The starting design is a 63-residue minibinder modelled against the rod shape-determining protein MreB from Hymenobacter. All structures and binding effects here are computed estimates that experiments would have to confirm.

Target: MLDLFASSNLYVKIYPDEMEVTYLKDNLTIRRQASQKFSSDRMLIADFHAAEEHLKSIIKELPTRWRSHTMLIQHMVDLGGGLYEVEKRALRDISDHVGAKRVFIVPHTDELSTEEAVHKLAMGLKGGAFMPPDLVT

Starting design: ERIVDELGPFEYYIDENRELRMRPAPDAPGAASSPEAAARNLEQGRLYKEILLRKYRRALAAQ

This is the structural model for those sequences.
């Protein structure tokens, strides 16, 4: 039975100039180096256009169909203590621009298993539809 | 002028020319602890200004 509000659940890991996206339904992963650099020495997301286009290109190769996306997104590198809030806003911004309906930010750099990612998304979604529901601790 | 947001040590506003600007927030914490911290604060502040511009442009395109 189709869920009327079903979305494609994605686990997005951001590395310097590289992204890995897992389509959680099928446990299907694409990891790809960006052709246009988006990171700098101080900011993992320094070029929003390049980051957005890279993420879009990966998602287009996943079998997500035309459904909107729910993203669990994670910085995989700590580049030194800048304004953590700005970094969360940057992740939210690129996710919104690629068509994510809901975005949840992982506040640490430890890689999650598929099962852990599914669980964290379920916890985030259970917490309601209020903005910004962007933290799963 | 119209205040749009505050984040960290900066305040973001639309000036009389309808352009988005940033300035030190009036209730900001004291001076940065080092020149490196001040540079990171400025870089992150400018990044947030760009995020606000992208939101503004997106809102116009949706009209």
């Amino acid at each position: 039975m189709l869920d009327l509000f079903a979305s494609s659940n994605l686990y997005v890991k951001i590395y310097p100039d590289e992204m890995e996206v897992t389509y959680l339904k099928d446990n299907l992963t694409i990891r790809r180096q960006a052709s246009q650099k988006f990171s700098s020495d101080r900011m993992l997301i320094a070029d929003f256009h390049a980051a957005e286009e890279h993420l879009k290109s990966i998602i287009k190769e996943l079998p997500t169909r035309w459904r909107s996306h729910t993203m669990l997104i994670q910085h995989m590198v700590d580049l030194g203590g800048g304004l953590y809030e700005v970094e969360k806003r940057a992740l939210r911004d690129i996710s919104d621009h690629v068509g994510a309906k809901r975005v949840f930010i992982v506040p640490h750099t430890d890689e999650l298993s598929t099962e852990e990612a599914v669980h964290k998304l379920a916890m985030g979604l259970k917490g309601g539809a209020f903005m910004p529901p962007d933290l799963v601790t | 002028e119209r205040i749009v947001d505050e984040l960290g040590p900066f305040e973001y506003y639309i000036d009389e020319n309808r352009e988005l600007r940033m300035r030190p927030a009036p209730d900001a914490p004291g001076a940065a602890s080092s020149p490196e911290a001040a540079a990171r604060n400025l870089e992150q502040g400018r990044l947030y200004k760009e995020i606000l511009l992208r939101k503004y442009r997106r809102a116009l395109a949706a009209q």

The binder lays one helix across the target. Its L47 and I51 sit against target F48, with L47 also reaching target M43 and V86, and I51 reaching target R89, A90 and D93. Binder Y48 and the strand residue L7 cover target V86 and R89. Toward one end, binder E43 pairs with target R42. Toward the other, binder R54 pairs with target E52 and D93, and binder R58 meets target D96 and H97. Each round edits the parent, meaning the best design so far.

Round 1, E43D/Y48F/E50Y/I51M, is predicted to destabilize binding severely. The variant has no reliable placement on the target. The edits shorten the acid paired with target R42, remove the hydroxyl near target R89 and reshape two side chains against target F48. Any of them could contribute.

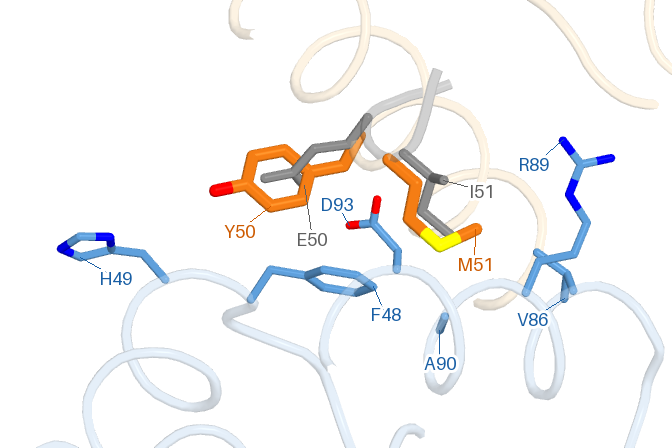
I51M and E50Y near target F48, R89 and A90, with old side chains in gray, new ones in orange and target residues in blue. Each close-up shows one of several predicted models, with close polar atoms joined by dashes; some don't hold up in repeat predictions, and the text doesn't count them.

With R54P in round 2, predicted binding falls steeply, and no dependable pose emerges. Proline cannot replace the arginine's salt bridges to target E52 and D93 or its hydrogen bond to target H97. It probably distorts the helix too.

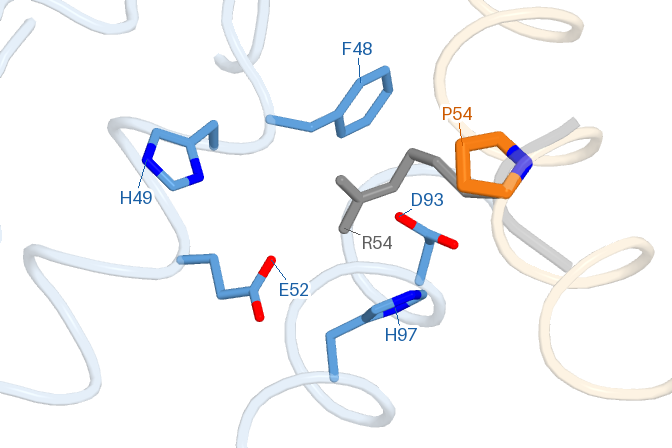
R54P overlaid on the parent's pose, near target E52, D93 and H97.

Round 3's P9A/A39S/R54L variant performs far worse than the parent in the prediction, again without settling into a pose. Binder P9 has no lasting contact, and A39 only grazes target R42. Leucine suits a helix, so the loss of R54's polar bonds is the likeliest cause, though it is not isolated.

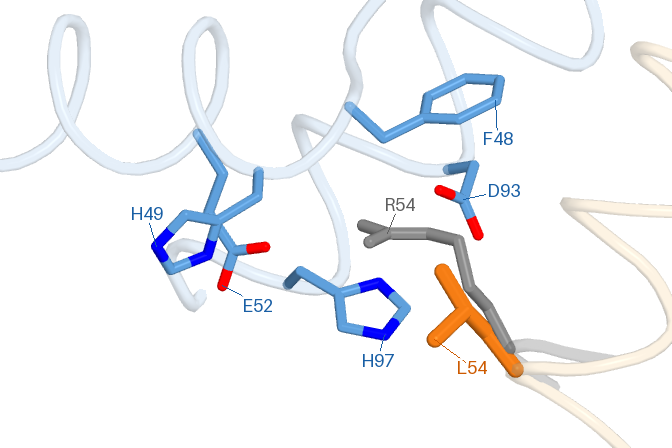
R54L overlaid on the parent's pose, near target F48, E52 and D93.

Predicted affinity after P9F, in round 4, stands about level with the parent's. Neither side chain at this loop position holds a contact with the target, so the added ring seems to have nothing to contribute. The starting design remains the parent.

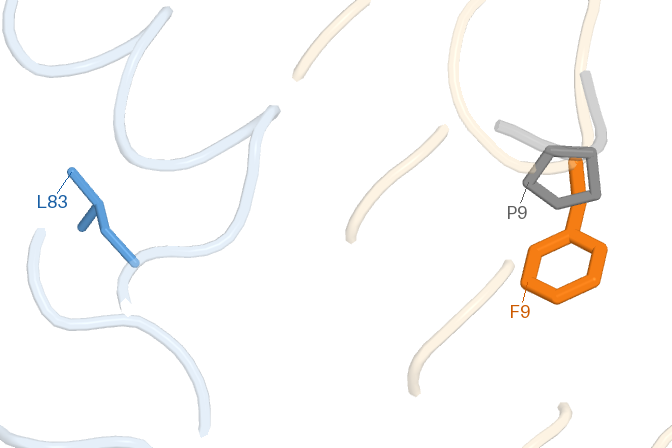
P9F with target L83 nearby.

For round 5, E6R/Y48L/E50Q, the predicted outcome is a gain of affinity, and the variant becomes the parent. Binder L48 still rests on target V86 and R89, without the tyrosine's hydrogen bond. Binder Q50 stays against target F48 and adds a hydrogen bond to its backbone; an amide can donate one, whereas a carboxylate cannot. Binder position 6 makes no steady contact either way. Elsewhere, binder L47 gains target I45 and E87, and binder R40 gains target R42, while I51 loses target D93. A closer fit is plausible, but the credit cannot be divided.

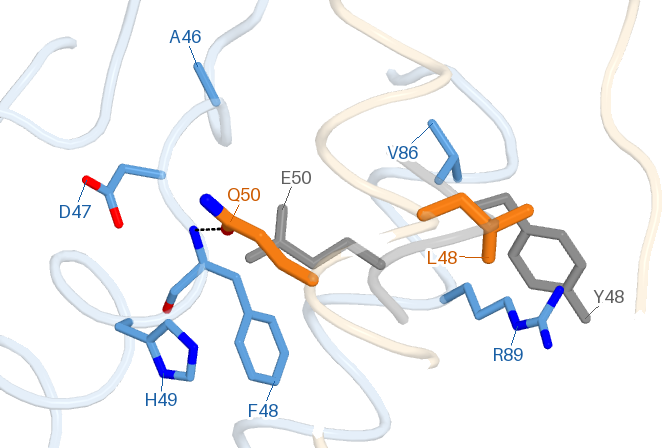
Y48L and E50Q beside target F48, V86 and R89.

Round 6, R40E/K49F/K55R, is computed to be strongly destabilizing. Binder R55 finds a salt bridge with target D96 and touches target P132, but E40 only brushes target R42 and Y84, and F49 stays out of contact. Binder E43 loses its hydrogen bond to target S40, and Q44 loses target M43 and Y84. Loosening at that end may outweigh the new bridge.

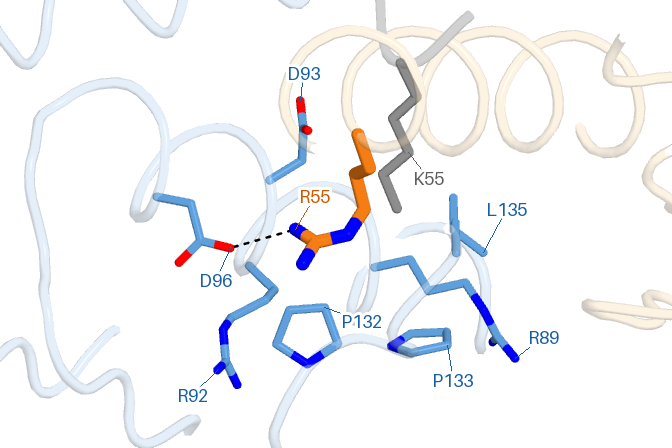
K55R among target R89, D93, D96 and P132.

Making R40L/E43I/I51G in round 7 sends predicted binding sharply down, leaving no trustworthy pose. Isoleucine cannot make E43's polar bonds to target S40 and R42. Glycine removes the side chain lying on target F48, R89 and A90, and also favors a helix poorly.

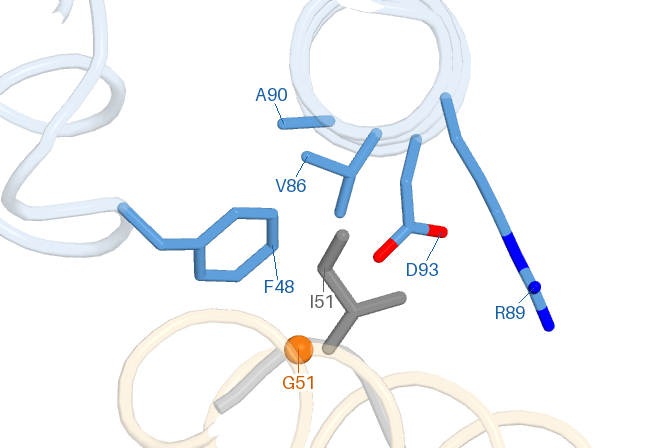
I51G overlaid on the parent's pose, near target F48, R89 and A90.

In round 8, I51Y is predicted to perform much worse than the parent, and the binder cannot be placed with confidence. The space among target F48, R89 and A90 apparently fits a compact aliphatic group better than a long, rigid ring.

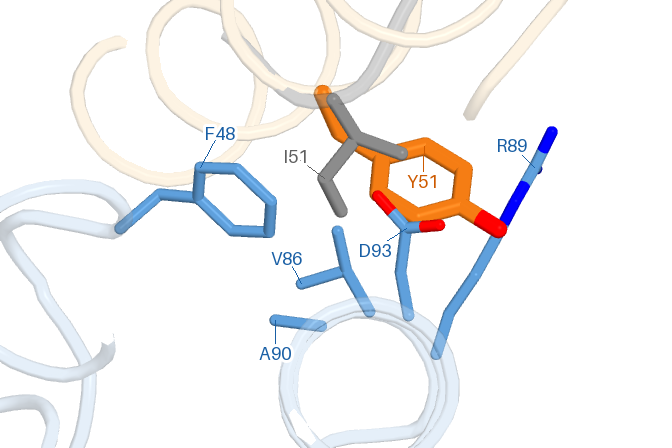
I51Y overlaid on the parent's pose, near target F48, R89 and A90.

Computed affinity after round 9's L47S lies far below the parent's, with no convincing pose. The leucine spans target M43, I45, F48, V86, E87 and A90. A small, polar serine presumably leaves this largely hydrophobic hollow unfilled.

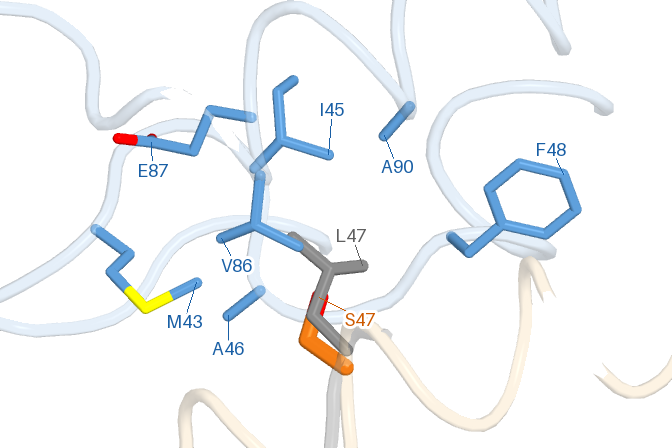
L47S overlaid on the parent's pose, near target M43, I45, F48 and V86.

Round 10 brings E43L/L48Q/K55W/R58V and a large predicted loss of affinity. The pose becomes uncertain. The edits remove the acid paired with target R42 and put a polar amide against target V86. They also replace binder K55, near the like charge of target R89, and R58, which has no steady contact in this parent. Any relief of repulsion seems insufficient.

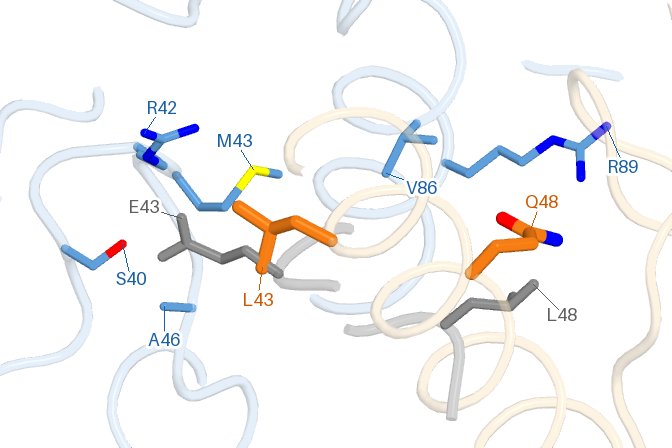
E43L and L48Q near target S40, R42, V86 and R89.

I51T, in round 11, is modelled as highly destabilizing and yields no reliable pose. Threonine keeps isoleucine's branching but is smaller and polar. Together with the tyrosine result, this suggests that the site by target F48 and A90 selects for both size and hydrophobicity.

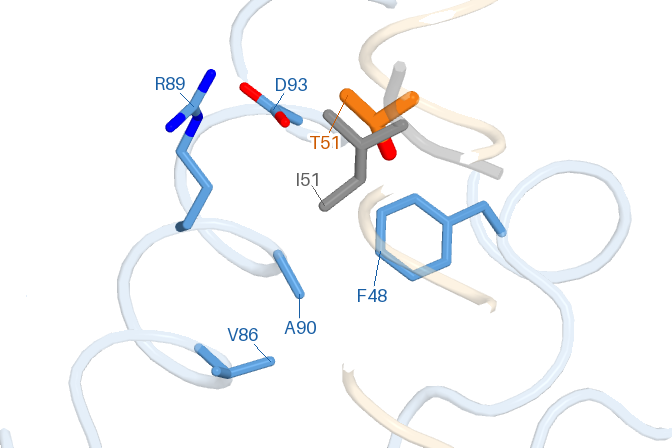
I51T beside target F48, R89 and A90.

With Q44L/L47I/L48Y/Q50N in round 12, expected binding drops a long way, and the binder's placement is unresolved. Binder Y48 merely restores the starting residue. Isoleucine moves the branch point within L47's hollow, asparagine may fall short of the target F48 backbone, and leucine replaces the amide against target M43, Y84 and V86. Even conservative changes may add up to a poor fit.

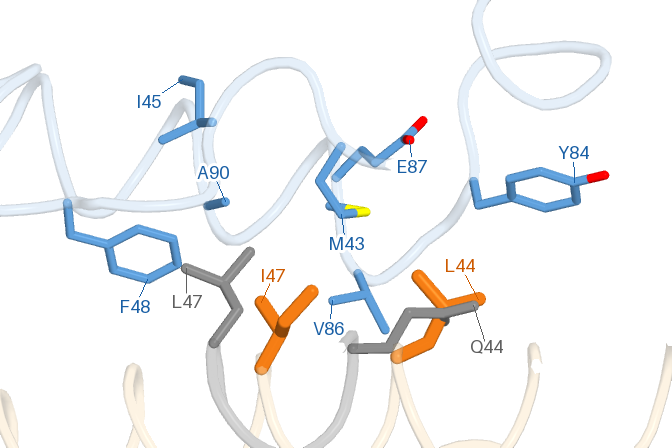
L47I and Q44L near target M43, F48, Y84 and V86.

Round 13's R57E variant is predicted to outperform the parent and takes its place. Neither residue steadily touches the target. Binder Q50 gains a backbone hydrogen bond to target A46, but R54 loses its hydrogen bond to target H97 and nears the like charge of target K56. Binder R40 and Q44 also lose contact with target R42 and M43, respectively. These contacts do not explain the gain; less crowding of positive charge along the binder helix is one possibility.

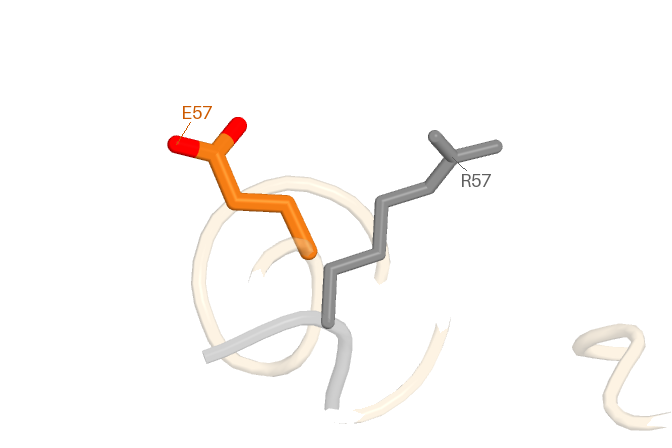
R57E, with no target residue close enough to be drawn.

After D5N/L7V/L47Y/L48F in round 14, predicted affinity stands well below the parent's, by a large margin and without a credible pose. The binder's strand gives up D5's salt bridge to target R89 and shortens the side chain on target V86. Two aromatic rings also replace the helix's leucines, which may overfill that surface.

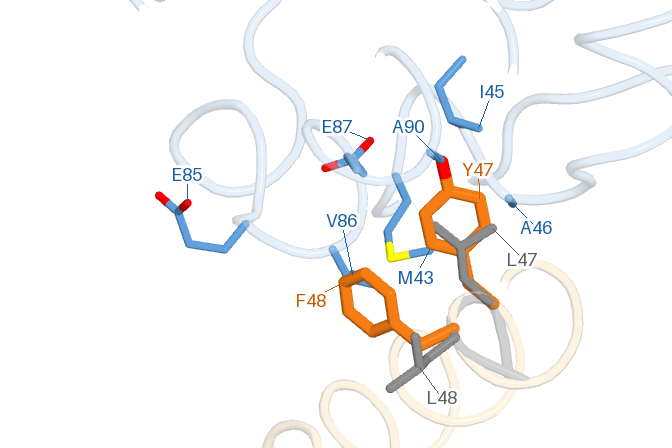
L47Y and L48F overlaid on the parent's pose, near target M43, V86 and A90.

For round 15, E43R/Q44E/Q50E/I51Y, the prediction is a heavy loss of affinity. The binder shifts, and new bonds form: E50 to target R42, Y51 to target D93, and E44 to the backbone of target E85. However, binder R43 loses the glutamate's contacts, position 50 loses its backbone hydrogen bonds, and L47 leaves target I45 and E87. The new bonds seem a poor exchange for the earlier fit.

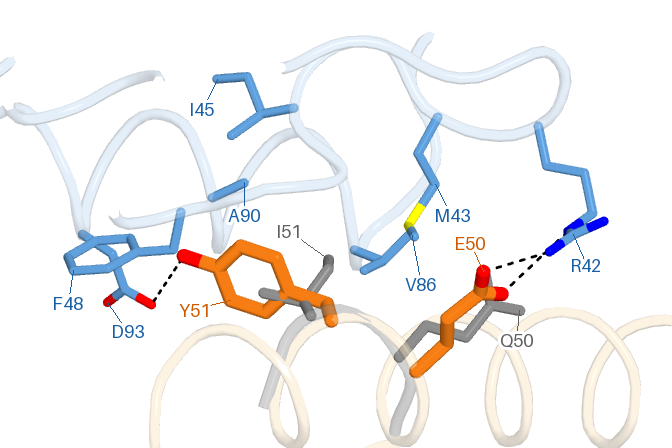
I51Y and Q50E near target R42, F48 and D93, with the parent overlaid on the variant's pose.

Round 16, S33D/R40E/K49F/K55R, is predicted to stabilize binding, and all four edits carry forward. Binder E40 now rests on target R42 and Y84 and hydrogen-bonds to the latter. Binder R55 pairs with target D93 despite nearby target R89 and R92, and binder R58 gains target H97. Binder D33 and F49 make no steady contact. Three of these edits were predicted to hurt badly in round 6, so their effect appears to depend on S33D, the inherited R57E, or both.

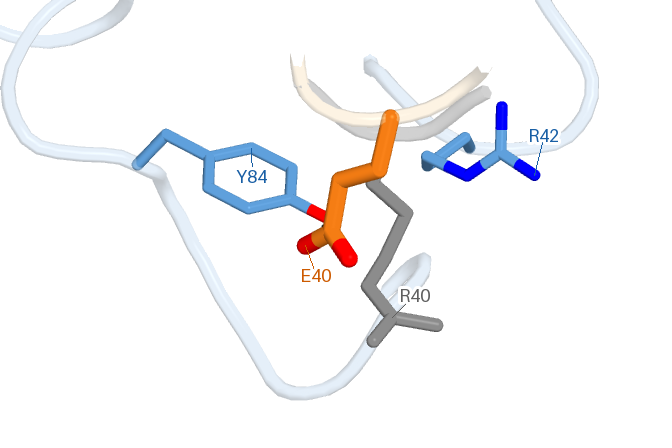
R40E beside target R42 and Y84.

Under E36V/E43R/L47F/R54G in round 17, modelled binding declines drastically, and no firm pose remains. Binder E36 is peripheral, but the other edits put a positive charge by target R42, a ring in the leucine's hollow, and glycine in place of the arginine paired with target E52. Each could plausibly do harm.

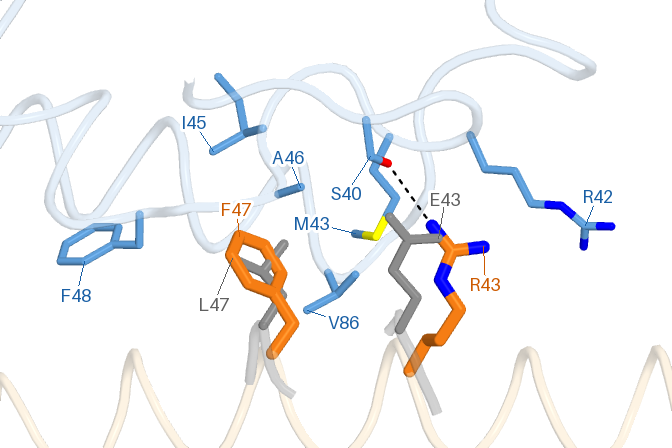
L47F and E43R near target R42, M43, F48 and V86.

In round 18, R58Q is computed to perform far worse than the parent. Glutamine still hydrogen-bonds to target H97 but loses the packing against it and the salt bridge to target D96. The pose shifts, costing binder E40, L47 and Q50 contacts with target Y84, I45 and A46, respectively. The arginine probably helps hold the whole helix in register.

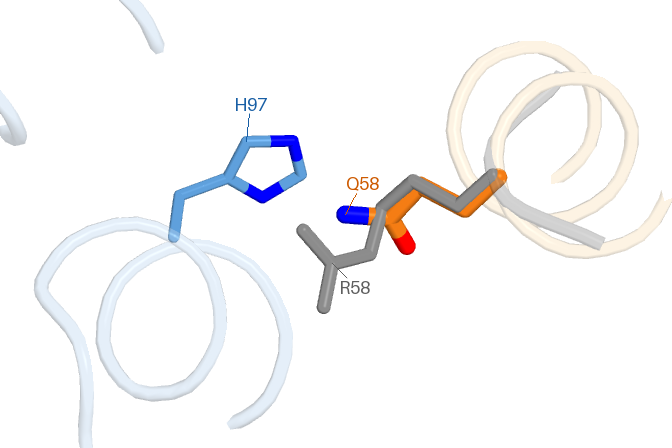
R58Q beside target H97, with the parent overlaid on the variant's pose.

The best design overall comes from round 16 and carries E6R/S33D/R40E/Y48L/K49F/E50Q/K55R/R57E. Its interface is modelled with confidence, and its predicted binding is far better than the starting design's.

Final design: ERIVDRLGPFEYYIDENRELRMRPAPDAPGAADSPEAAAENLEQGRLLFQILLRRYERALAAQ

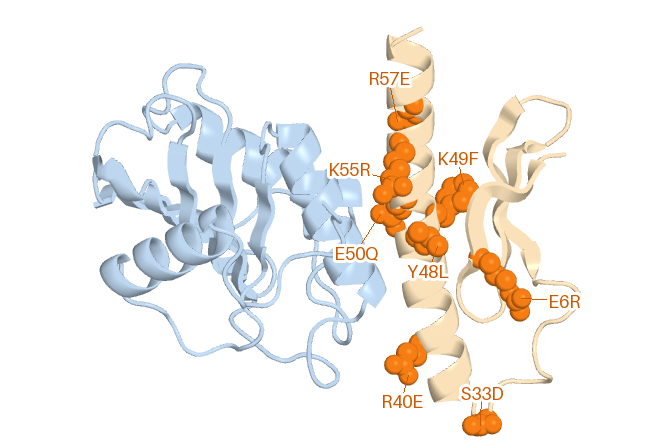
The final complex, with the target in pale blue, the binder in pale orange and side chains that differ from the start as orange spheres.

For this target, the predictions favor a helix with an aliphatic center and charged ends. Binder L47 and I51 carry the center, against target M43, I45, F48, V86 and A90. Smaller polar residues fare badly at both, as does every variant with an aromatic ring at either. Leucine at binder position 48 and glutamine at 50, which bonds to the target backbone, are favored as part of a group.

At one end, the predictions favor binder glutamates at 43 and, in the final context, 40, facing target S40, R42 and Y84. At the other, they favor arginines at 54 and 58 for target E52, D96 and H97, joined in that context by R55 for target D93. They also favor glutamate at 57, although it makes no steady contact. They disfavor proline or glycine along the contact face, removing the charged anchors, and new bonds that come at the cost of the central fit.